# Nanobody substitutions at a helical surface of enamine/imine deaminase

The nanobody covered a largely helical surface of enamine/imine deaminase, where acidic side chains lay among small hydrophobic residues and a tyrosine, next to a glycine-containing loop. All structures described here were computed, and every effect on binding is a prediction that has not been checked by experiment.

Target sequence: MSKVITSKTAPDAIGPYSHGNAFGDLIFTSGQLPVCKEKGGIVDGGVAEQSYQSLVNLRSVIEAGGGDMDTVVKTTCYLANISDFAAFNEVYAQFFKTECPARSCFAVKDLPMGALVEIEAIAYRK

Starting nanobody sequence: QVQLVESGGGMVQPGGSLRLSCAASGFTFGDYSMSWVRRAPGKGPEWVSYIFANPDITLYADSVKGRFTISRDNAKNTLYLQMNSLKPEDTALYYCARNSKTSSERDYWGQGTQVTVSS

Structure prediction before any mutation:
């Protein structure tokens, strides 16, 4: 039986989806765009700033579900341009330092709102 | 006109320290993330450090973590790089660069300042 997860600090859902859902001990997050709730849109800057904000949003959803970044088992990372991978990875490494989750990372044709990055995760509850 | 002018390079023995400065003008400095990039002899550019417009958020290449500290003074429009425990492999031309607000590119660069670490 799934349970809806809502973070107070992640950007509000703007469509037919939740921030995340729990099933048993697993947490599934929606893709996190680099939106800052206080700004009301995509943060200024390139993939480094946007990756940071997406990962902050991701962490908040995981924590609201009862996990933390150490309980992440899988990430899926979407880039607007594959040439951004190195810069994205430098930021990503600040959130996942040891015993890193499995990861898929690839470029897509377009991301919502013109974002440079979107990140989703599967984690477990502590 | 956007200008970035680096200073503070020089020659130093291994284990020594230097502090680089980058004076910025012609734009609202506090609105932009900034980078230090270096080019060692015979090598391409290597990103060293990154500081966000929010100066509490800083990033470092693995090769300099724990030795280098990036900082900024938005009131003085100045970017800094404190380099401690310098090694011969840190020898390079060091550039200050402004990061784009809309892409992952660095859109303005300084002339560079030479750092040489040798016995």
């Amino acid at each position: 039986m799934s349970k809806v997860i809502t973070s107070k600090t992640a950007p509000d859902a703007i469509g037919p989806y939740s921030h995340g859902n729990a099933f048993g001990d697993l947490i599934f997050t929606s893709g996190q765009l680099p939106v800052c709730k206080e700004k009301g849109g995509i943060v200024d800057g390139g993939v480094a700033e946007q990756s940071y904000q997406s990962l902050v949003n991701l962490r908040s959803v995981i924590e609201a579900g009862g996990g933390d970044m150490d309980t992440v088992v899988k990430t899926t990372c979407y880039l607007a341009n594959i040439s951004d991978f190195a810069a994205f990875n430098e930021v990503y490494a600040q959130f996942f330092k040891t015993e890193c989750p499995a990861r898929s990372c690839f470029a897509v044709k377009d991301l919502p709102m013109g974002a440079l990055v979107e990140i989703e995760a599967i984690a477990y509850r502590k | 006109q956007v200008q970035l002018v680096e200073s503070g390079g020089g020659m130093v023995q291994p284990g020594g320290s230097l502090r680089l400065s980058c004076a910025a003008s012609g734009f609202t400095f506090g609105d932009y993330s900034m980078s230090w990039v270096r080019r060692a002899p015979g090598k391409g550019p290597e990103w060293v450090s990154y500081i966000f417009a929010n100066p509490d958020i800083t990033l470092y290449a693995d090769s300099v973590k724990g030795r280098f500290t990036i900082s900024r003074d938005n009131a003085k429009n100045t970017l800094y790089l404190q380099m401690n425990s310098l090694k011969p492999e840190d020898t390079a031309l060091y550039y200050c660069a402004r990061n784009s607000k809309t892409s992952s590119e660095r859109d303005y660069w300084g002339q560079g300042t030479q750092v040489t670490v040798s016995s």

Residues are numbered sequentially along each chain, not by an antibody scheme. In the starting model, CDR2 residues Y50 and F52 rested against target A48 and E49, while F52 and I57 met target Y52. Binder Y50 and S33, in CDR1, formed hydrogen bonds to target E49. Binder W47 and L59 lay against target E90 and Q94, respectively, and CDR3 ran alongside target G45 to V47 and reached target D84.

Each mutant was made from, and compared with, the best design so far, called the reference.

## CDR3 beside the target's glycine loop

The CDR3 substitution S103R was predicted to bind more weakly than the starting design. The backbone of binder S103 had formed a hydrogen bond with the backbone of target G46, whereas the arginine mutant could not be placed reliably on the target. A long, charged side chain may have been hard to accommodate where the two main chains approached each other.

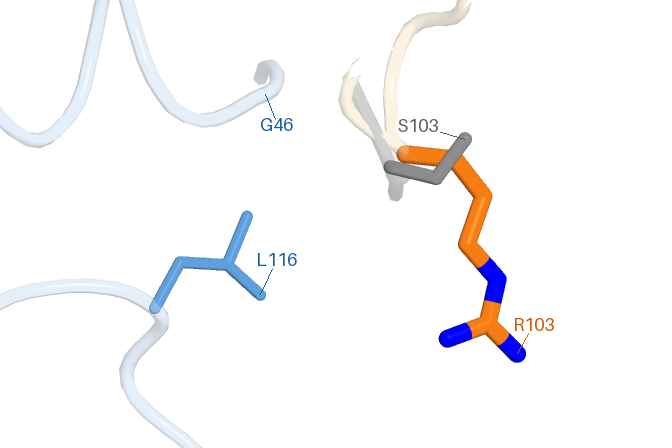
Binder substitution S103R is shown near target G46 and L116, with the old side chain in gray, the new one in orange and target residues in blue. In every panel, a dashed line is a polar contact in that particular model; a bond that most other predictions lack is treated as absent in the text.

S104Y, at the next position, was expected to reduce affinity sharply. Binder S104 had made hydrogen bonds to target D84 and to the backbone of target V47, and no dependable arrangement emerged with tyrosine. Tyrosine retains a hydroxyl but carries it at the far end of a rigid ring, which probably could not fit where serine had.

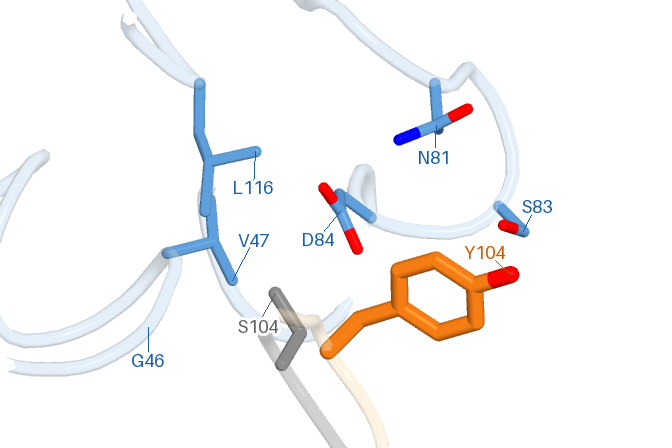
Binder S104Y is shown with target G46, V47, N81, S83, D84 and L116.

The S103G mutant was predicted to bind more tightly and became the reference. The backbone hydrogen bond from binder position 103 moved from target G46 to V47. In CDR2, Y50 exchanged its packing and hydrogen bond with target E49 for similar contacts with target E90, and L59 gained packing against target Y52. Glycine has no side chain and allows backbone angles that other residues disfavor, so it may have let CDR3, and with it the rest of the nanobody, settle into a better fit.

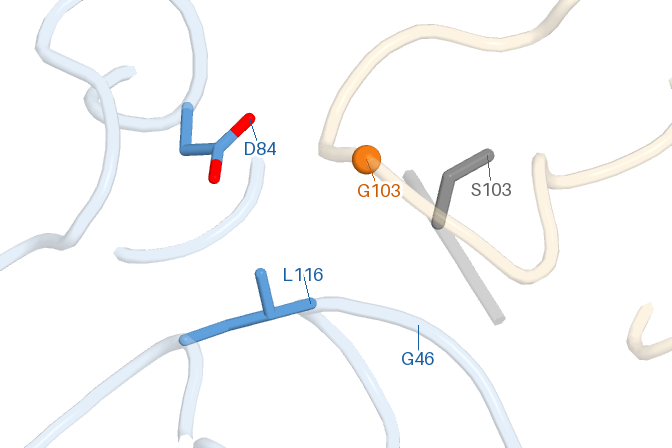
Binder S103G is shown with target G46, D84 and L116.

K101N, also in CDR3, was predicted to impair binding. In the reference, binder K101 shared a main-chain hydrogen bond with target G46, but asparagine only grazed target G45 and G46. Because the lost bond involved the backbone, the side chain probably mattered indirectly, through the shape of the loop.

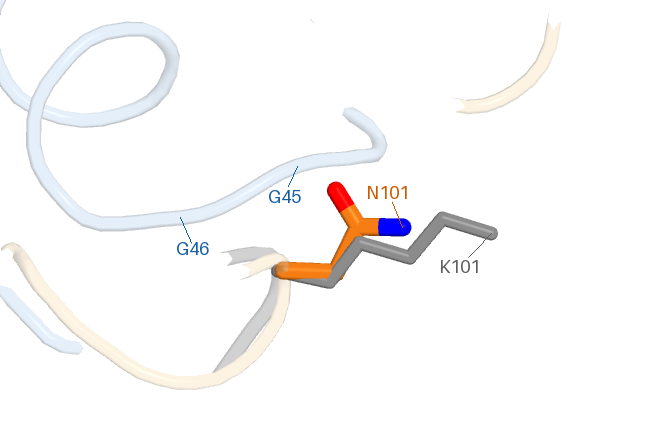
Binder K101N appears beside target G45 and G46.

## Contacts around target E49 and E90

In CDR1, S33N was predicted to bind much worse than the reference. Binder S33 had formed a hydrogen bond to target E49, and with asparagine the position of the nanobody became uncertain. An amide can also donate a hydrogen bond to a carboxylate, so the result suggested that this site depended on the short reach of serine as well as its polarity.

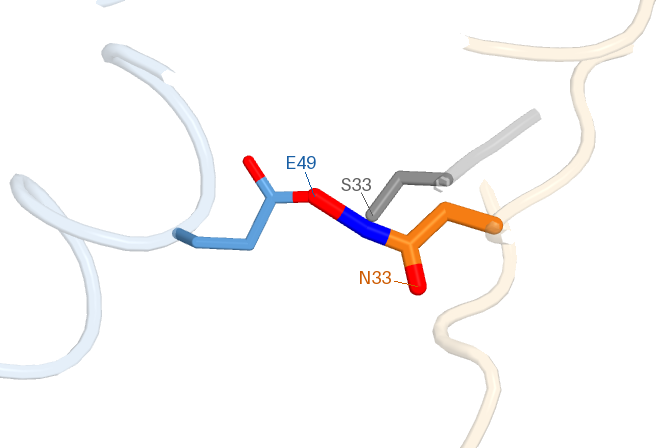
Binder S33N is shown with target E49.

The CDR3 substitution R106K was expected to reduce affinity. Binder R106 formed a salt bridge with target E90 in the reference, whereas lysine made only marginal contact with it. Binder S104 also lost its packing against target V47. Positive charge alone seemed insufficient, perhaps because arginine reaches farther and presents a flat guanidinium group well suited to a carboxylate.

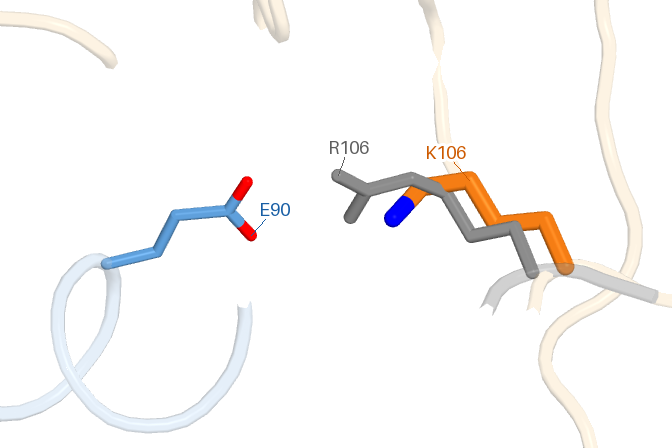
Binder R106K is shown with target E90.

G103T was predicted to weaken binding greatly. The nanobody shifted, and the backbone hydrogen bond from position 103 returned from target V47 to G46. Binder Y50 moved back from target E90 to E49, binder L59 lost target Y52, and framework D62 came close to the like-charged target E90. The branched side chain thus undid the rearrangement seen with glycine, and repulsion between the acidic residues may have added to the cost.

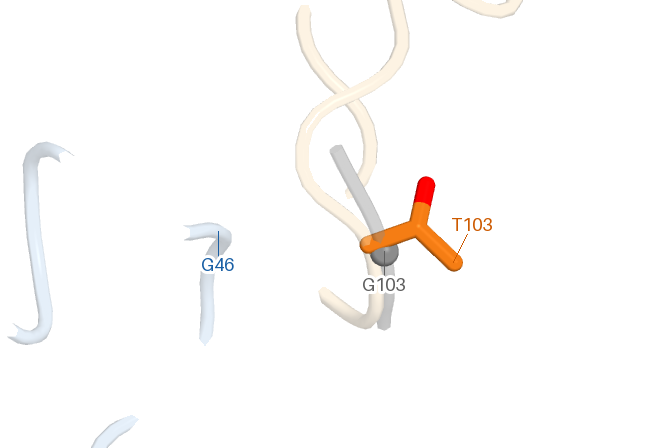
Binder G103T is shown near target G46, with the old binder laid onto the new pose.

The S33K mutant was predicted to bind far more weakly. Where binder S33 had supplied a hydrogen bond to target E49, lysine yielded no trustworthy model of the complex. Although lysine is complementary in charge to glutamate, its length probably exceeded the room available.

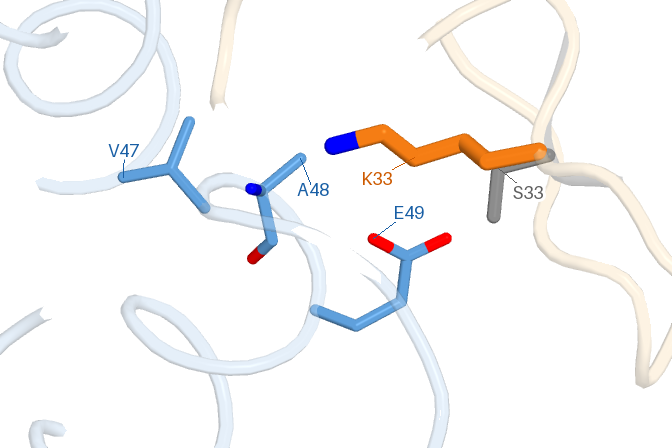
Binder S33K, laid onto the earlier design's pose, is shown with target V47, A48 and E49.

## Positions facing target V47 to Y52

G103L in CDR3 was expected to cause a large loss of affinity. Glycine had allowed a backbone hydrogen bond with target V47, but the leucine mutant had no well-defined placement. Together with the arginine and threonine results, this suggested that side-chain bulk was unwelcome here, whether charged, polar or hydrophobic.

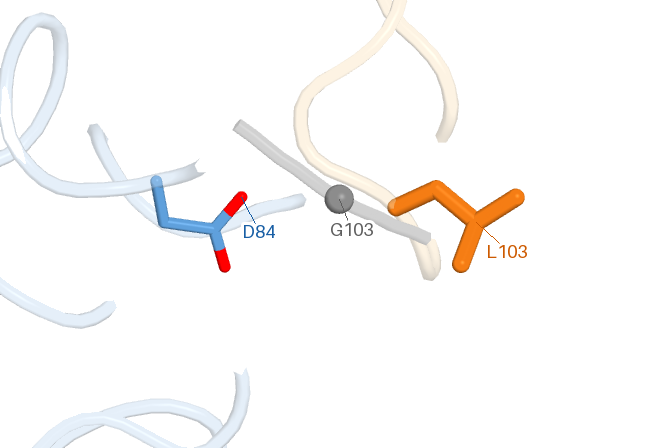
Binder G103L is shown with target D84.

In CDR2, I57L was predicted to impair binding severely. Binder I57 had rested against target Y52, and the mutant could not be modeled with enough certainty to assign contacts. Leucine has the same size as isoleucine but branches one carbon farther from the backbone. That could alter its fit against the ring, although the contacts did not explain so large an effect.

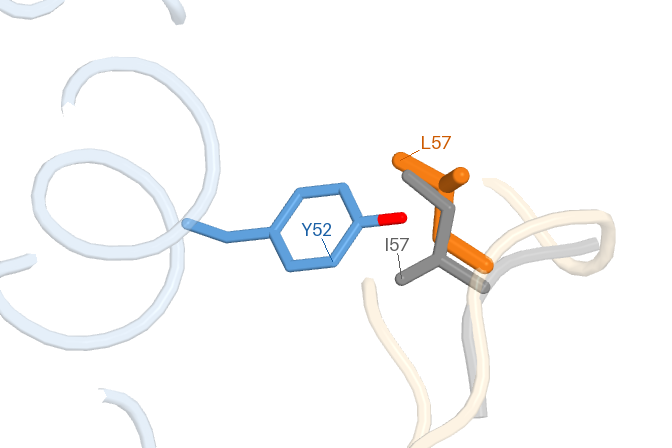
Binder I57L appears beside target Y52.

The CDR3 mutant S104W was predicted to bind much more weakly. In the reference, binder S104 nestled against target V47 and D84, with hydrogen bonds to D84 and the backbone of target S83. Tryptophan left the binding arrangement unresolved. As with tyrosine, a large aromatic group probably overfilled a space suited to a small residue.

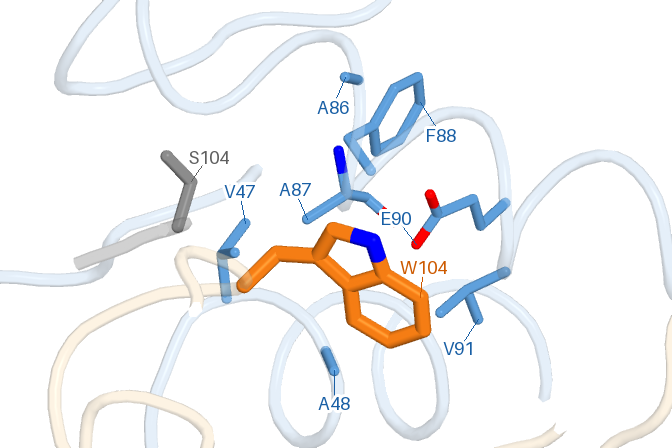
Binder S104W, laid onto the earlier design's pose, is shown with target V47, A48, A86, A87, F88, E90 and V91.

S33G in CDR1 was predicted to bind worse. Without the serine hydroxyl, the hydrogen bond to target E49 gave way to a glancing contact. The backbone hydrogen bonds from binder K101 and G103 to target G46 and V47 also disappeared, suggesting that S33 helped hold CDR3 in position against the target. Asparagine and lysine appeared too large for this site, while glycine lacked the bonding group.

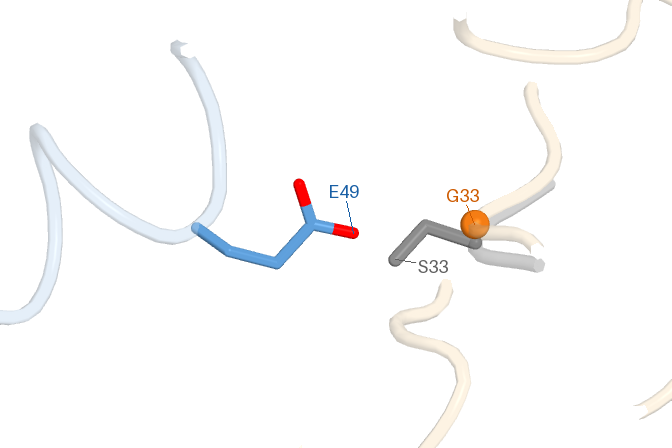
Binder S33G is shown with target E49.

N99L, near the start of CDR3, was expected to enhance affinity and was carried forward with S103G. Binder N99 had made only faint contact with target A48, and leucine lightly brushed both A48 and E49. These contacts did not account for the gain. A nonpolar side chain may have suited the neighborhood of the alanine methyl group or helped support the loop.

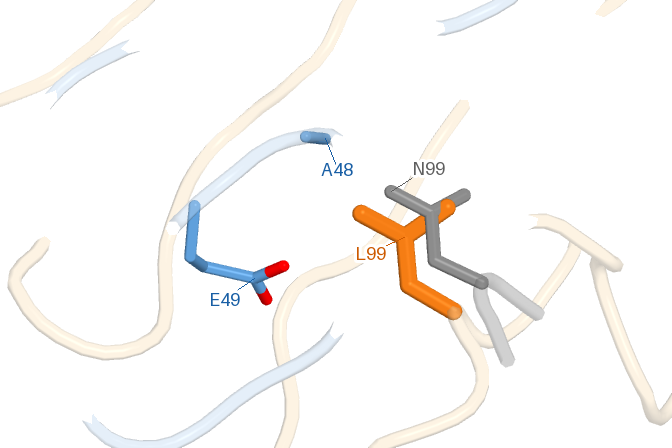
Binder N99L is shown with target A48 and E49.

The CDR2 substitution F52P was predicted to bind far worse than this new reference. The ring of binder F52 had spanned target A48, E49 and Y52, and no convincing complex was obtained with proline. Proline removes that broad packing surface and also constrains the backbone, and either change could have been responsible.

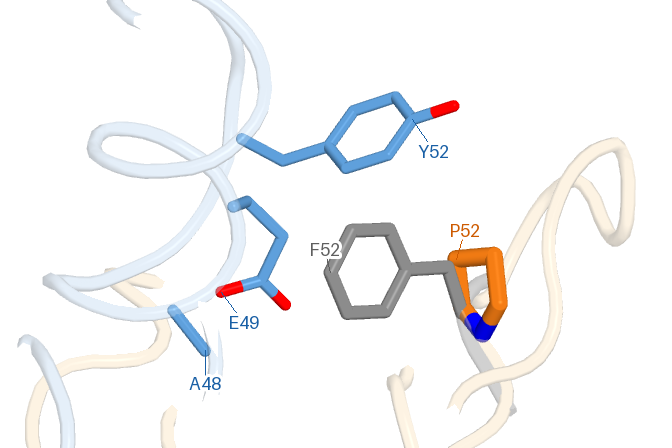
Binder F52P, laid onto the earlier design's pose, is shown with target A48, E49 and Y52.

## The flanks of CDR3 and the CDR2 face

S100N in CDR3 was expected to reduce affinity substantially. Binder S100 had only skimmed target G45 and G46, yet the asparagine mutant could not be positioned with confidence. The loss of such slight contacts did not explain the outcome. A small residue may have been needed within the loop to maintain its conformation.

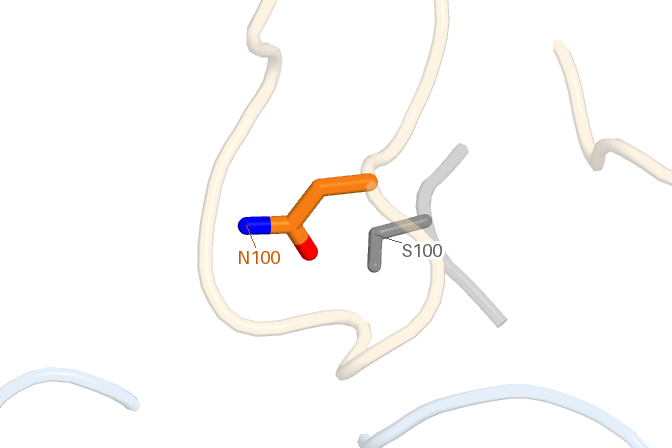
Binder S100N is shown alone, with no target residue close enough to be drawn.

E105T, farther along CDR3, was predicted to improve binding and joined S103G+N99L in the reference. Binder E105 had made no consistent contact with the target, whereas threonine packed against target A87. Its methyl group offered a plausible partner for alanine, and removing a negative charge near target D84 and E90 may also have helped. Neighboring binder S104 lost packing and a hydrogen bond with target D84, so those contacts appeared dispensable in this setting.

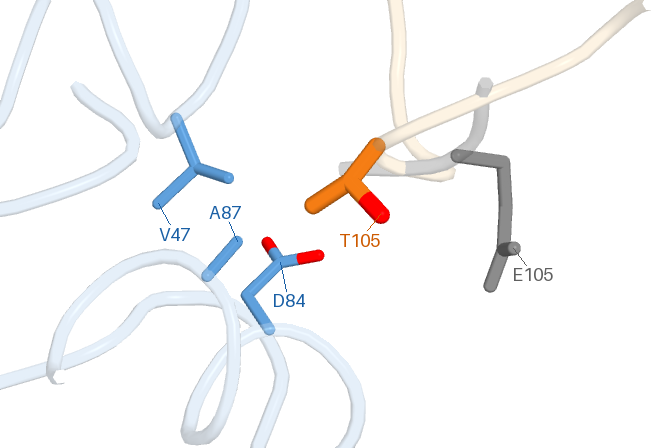
Binder E105T is shown with target V47, D84 and A87.

In CDR2, F52N was predicted to impair binding greatly. Phenylalanine had covered target A48, E49 and Y52, while the asparagine mutant gave no reliable binding geometry. Asparagine does not restrict the backbone as proline does, so the two results together pointed to loss of the large hydrophobic ring as a likely common cause.

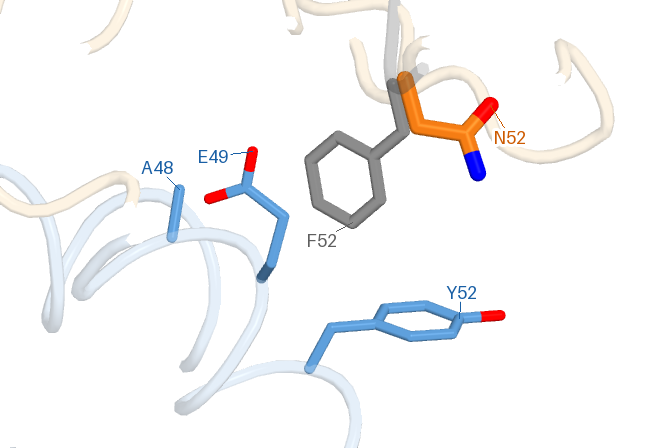
Binder F52N, laid onto the earlier design's pose, is shown with target A48, E49 and Y52.

I57L, now made in the reference carrying N99L+S103G+E105T, was predicted to bind more weakly. This time leucine could be placed, and it lay against target Y52 as isoleucine had. The penalty was smaller than before, and no lost contact explained it. Its recurrence in a second background suggested a preference for the shape of isoleucine.

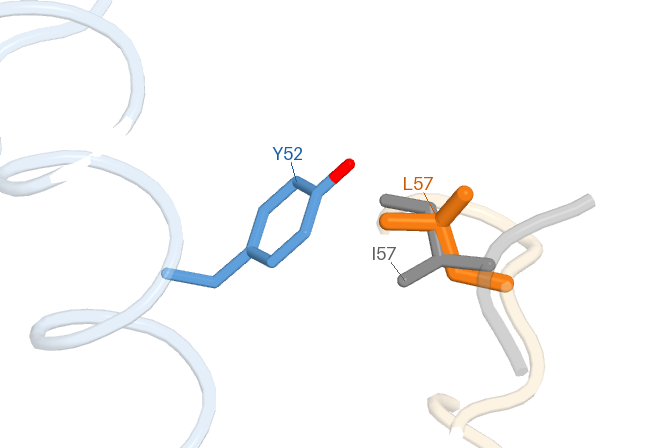
Binder I57L is shown with target Y52.

## The interface as a whole

The best design was N99L+S103G+E105T, with all three substitutions in CDR3. It was predicted to bind much more tightly than the starting nanobody, although its interface was modeled with only moderate confidence.

Final nanobody sequence: QVQLVESGGGMVQPGGSLRLSCAASGFTFGDYSMSWVRRAPGKGPEWVSYIFANPDITLYADSVKGRFTISRDNAKNTLYLQMNSLKPEDTALYYCARLSKTGSTRDYWGQGTQVTVSS

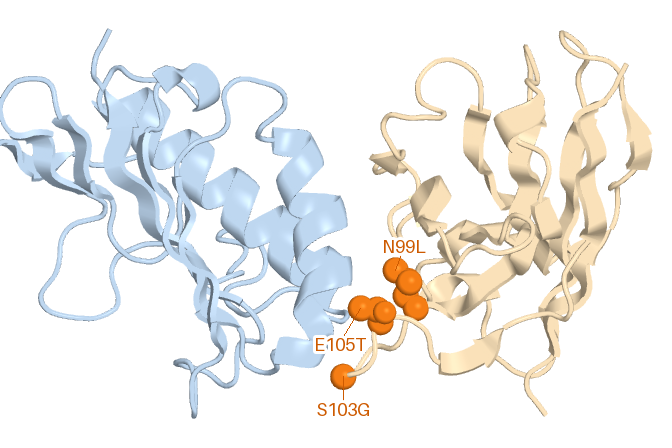
The whole final complex is shown with the target in pale blue, the binder in pale orange and the side chains that differ from the start as orange spheres.

In the final model, CDR2 carried much of the packing. Binder F52, I57 and L59 gathered around target Y52, with L59 also reaching target V91 and Q94, while binder Y50 spanned target A48 and E90. In the framework, W47 lay against target E90, and K65 and the Y60 backbone formed hydrogen bonds to target Q94. Binder D62 made a salt bridge with target K97, although the like-charged binder K65 was also nearby. S33 retained its bond to target E49. The clear CDR3 contacts came from T105 and R106, and the earlier backbone bonds to the target's glycine loop were not among the main final contacts.

Against this surface, the predictions favored an aromatic ring at binder position 52 and isoleucine at 57 for packing around target Y52. They favored closely matched partners for the target's glutamates: serine at 33 for E49, and arginine over lysine at 106 for E90. Within CDR3, they favored leucine at 99, lysine over asparagine at 101, glycine at 103, small serines at 100 and 104, and threonine over glutamate at 105, facing target A87. The changes to avoid, by the same predictions, were added bulk at binder positions 33, 100, 103 and 104, removal of the hydroxyl at 33, and loss of the ring at 52.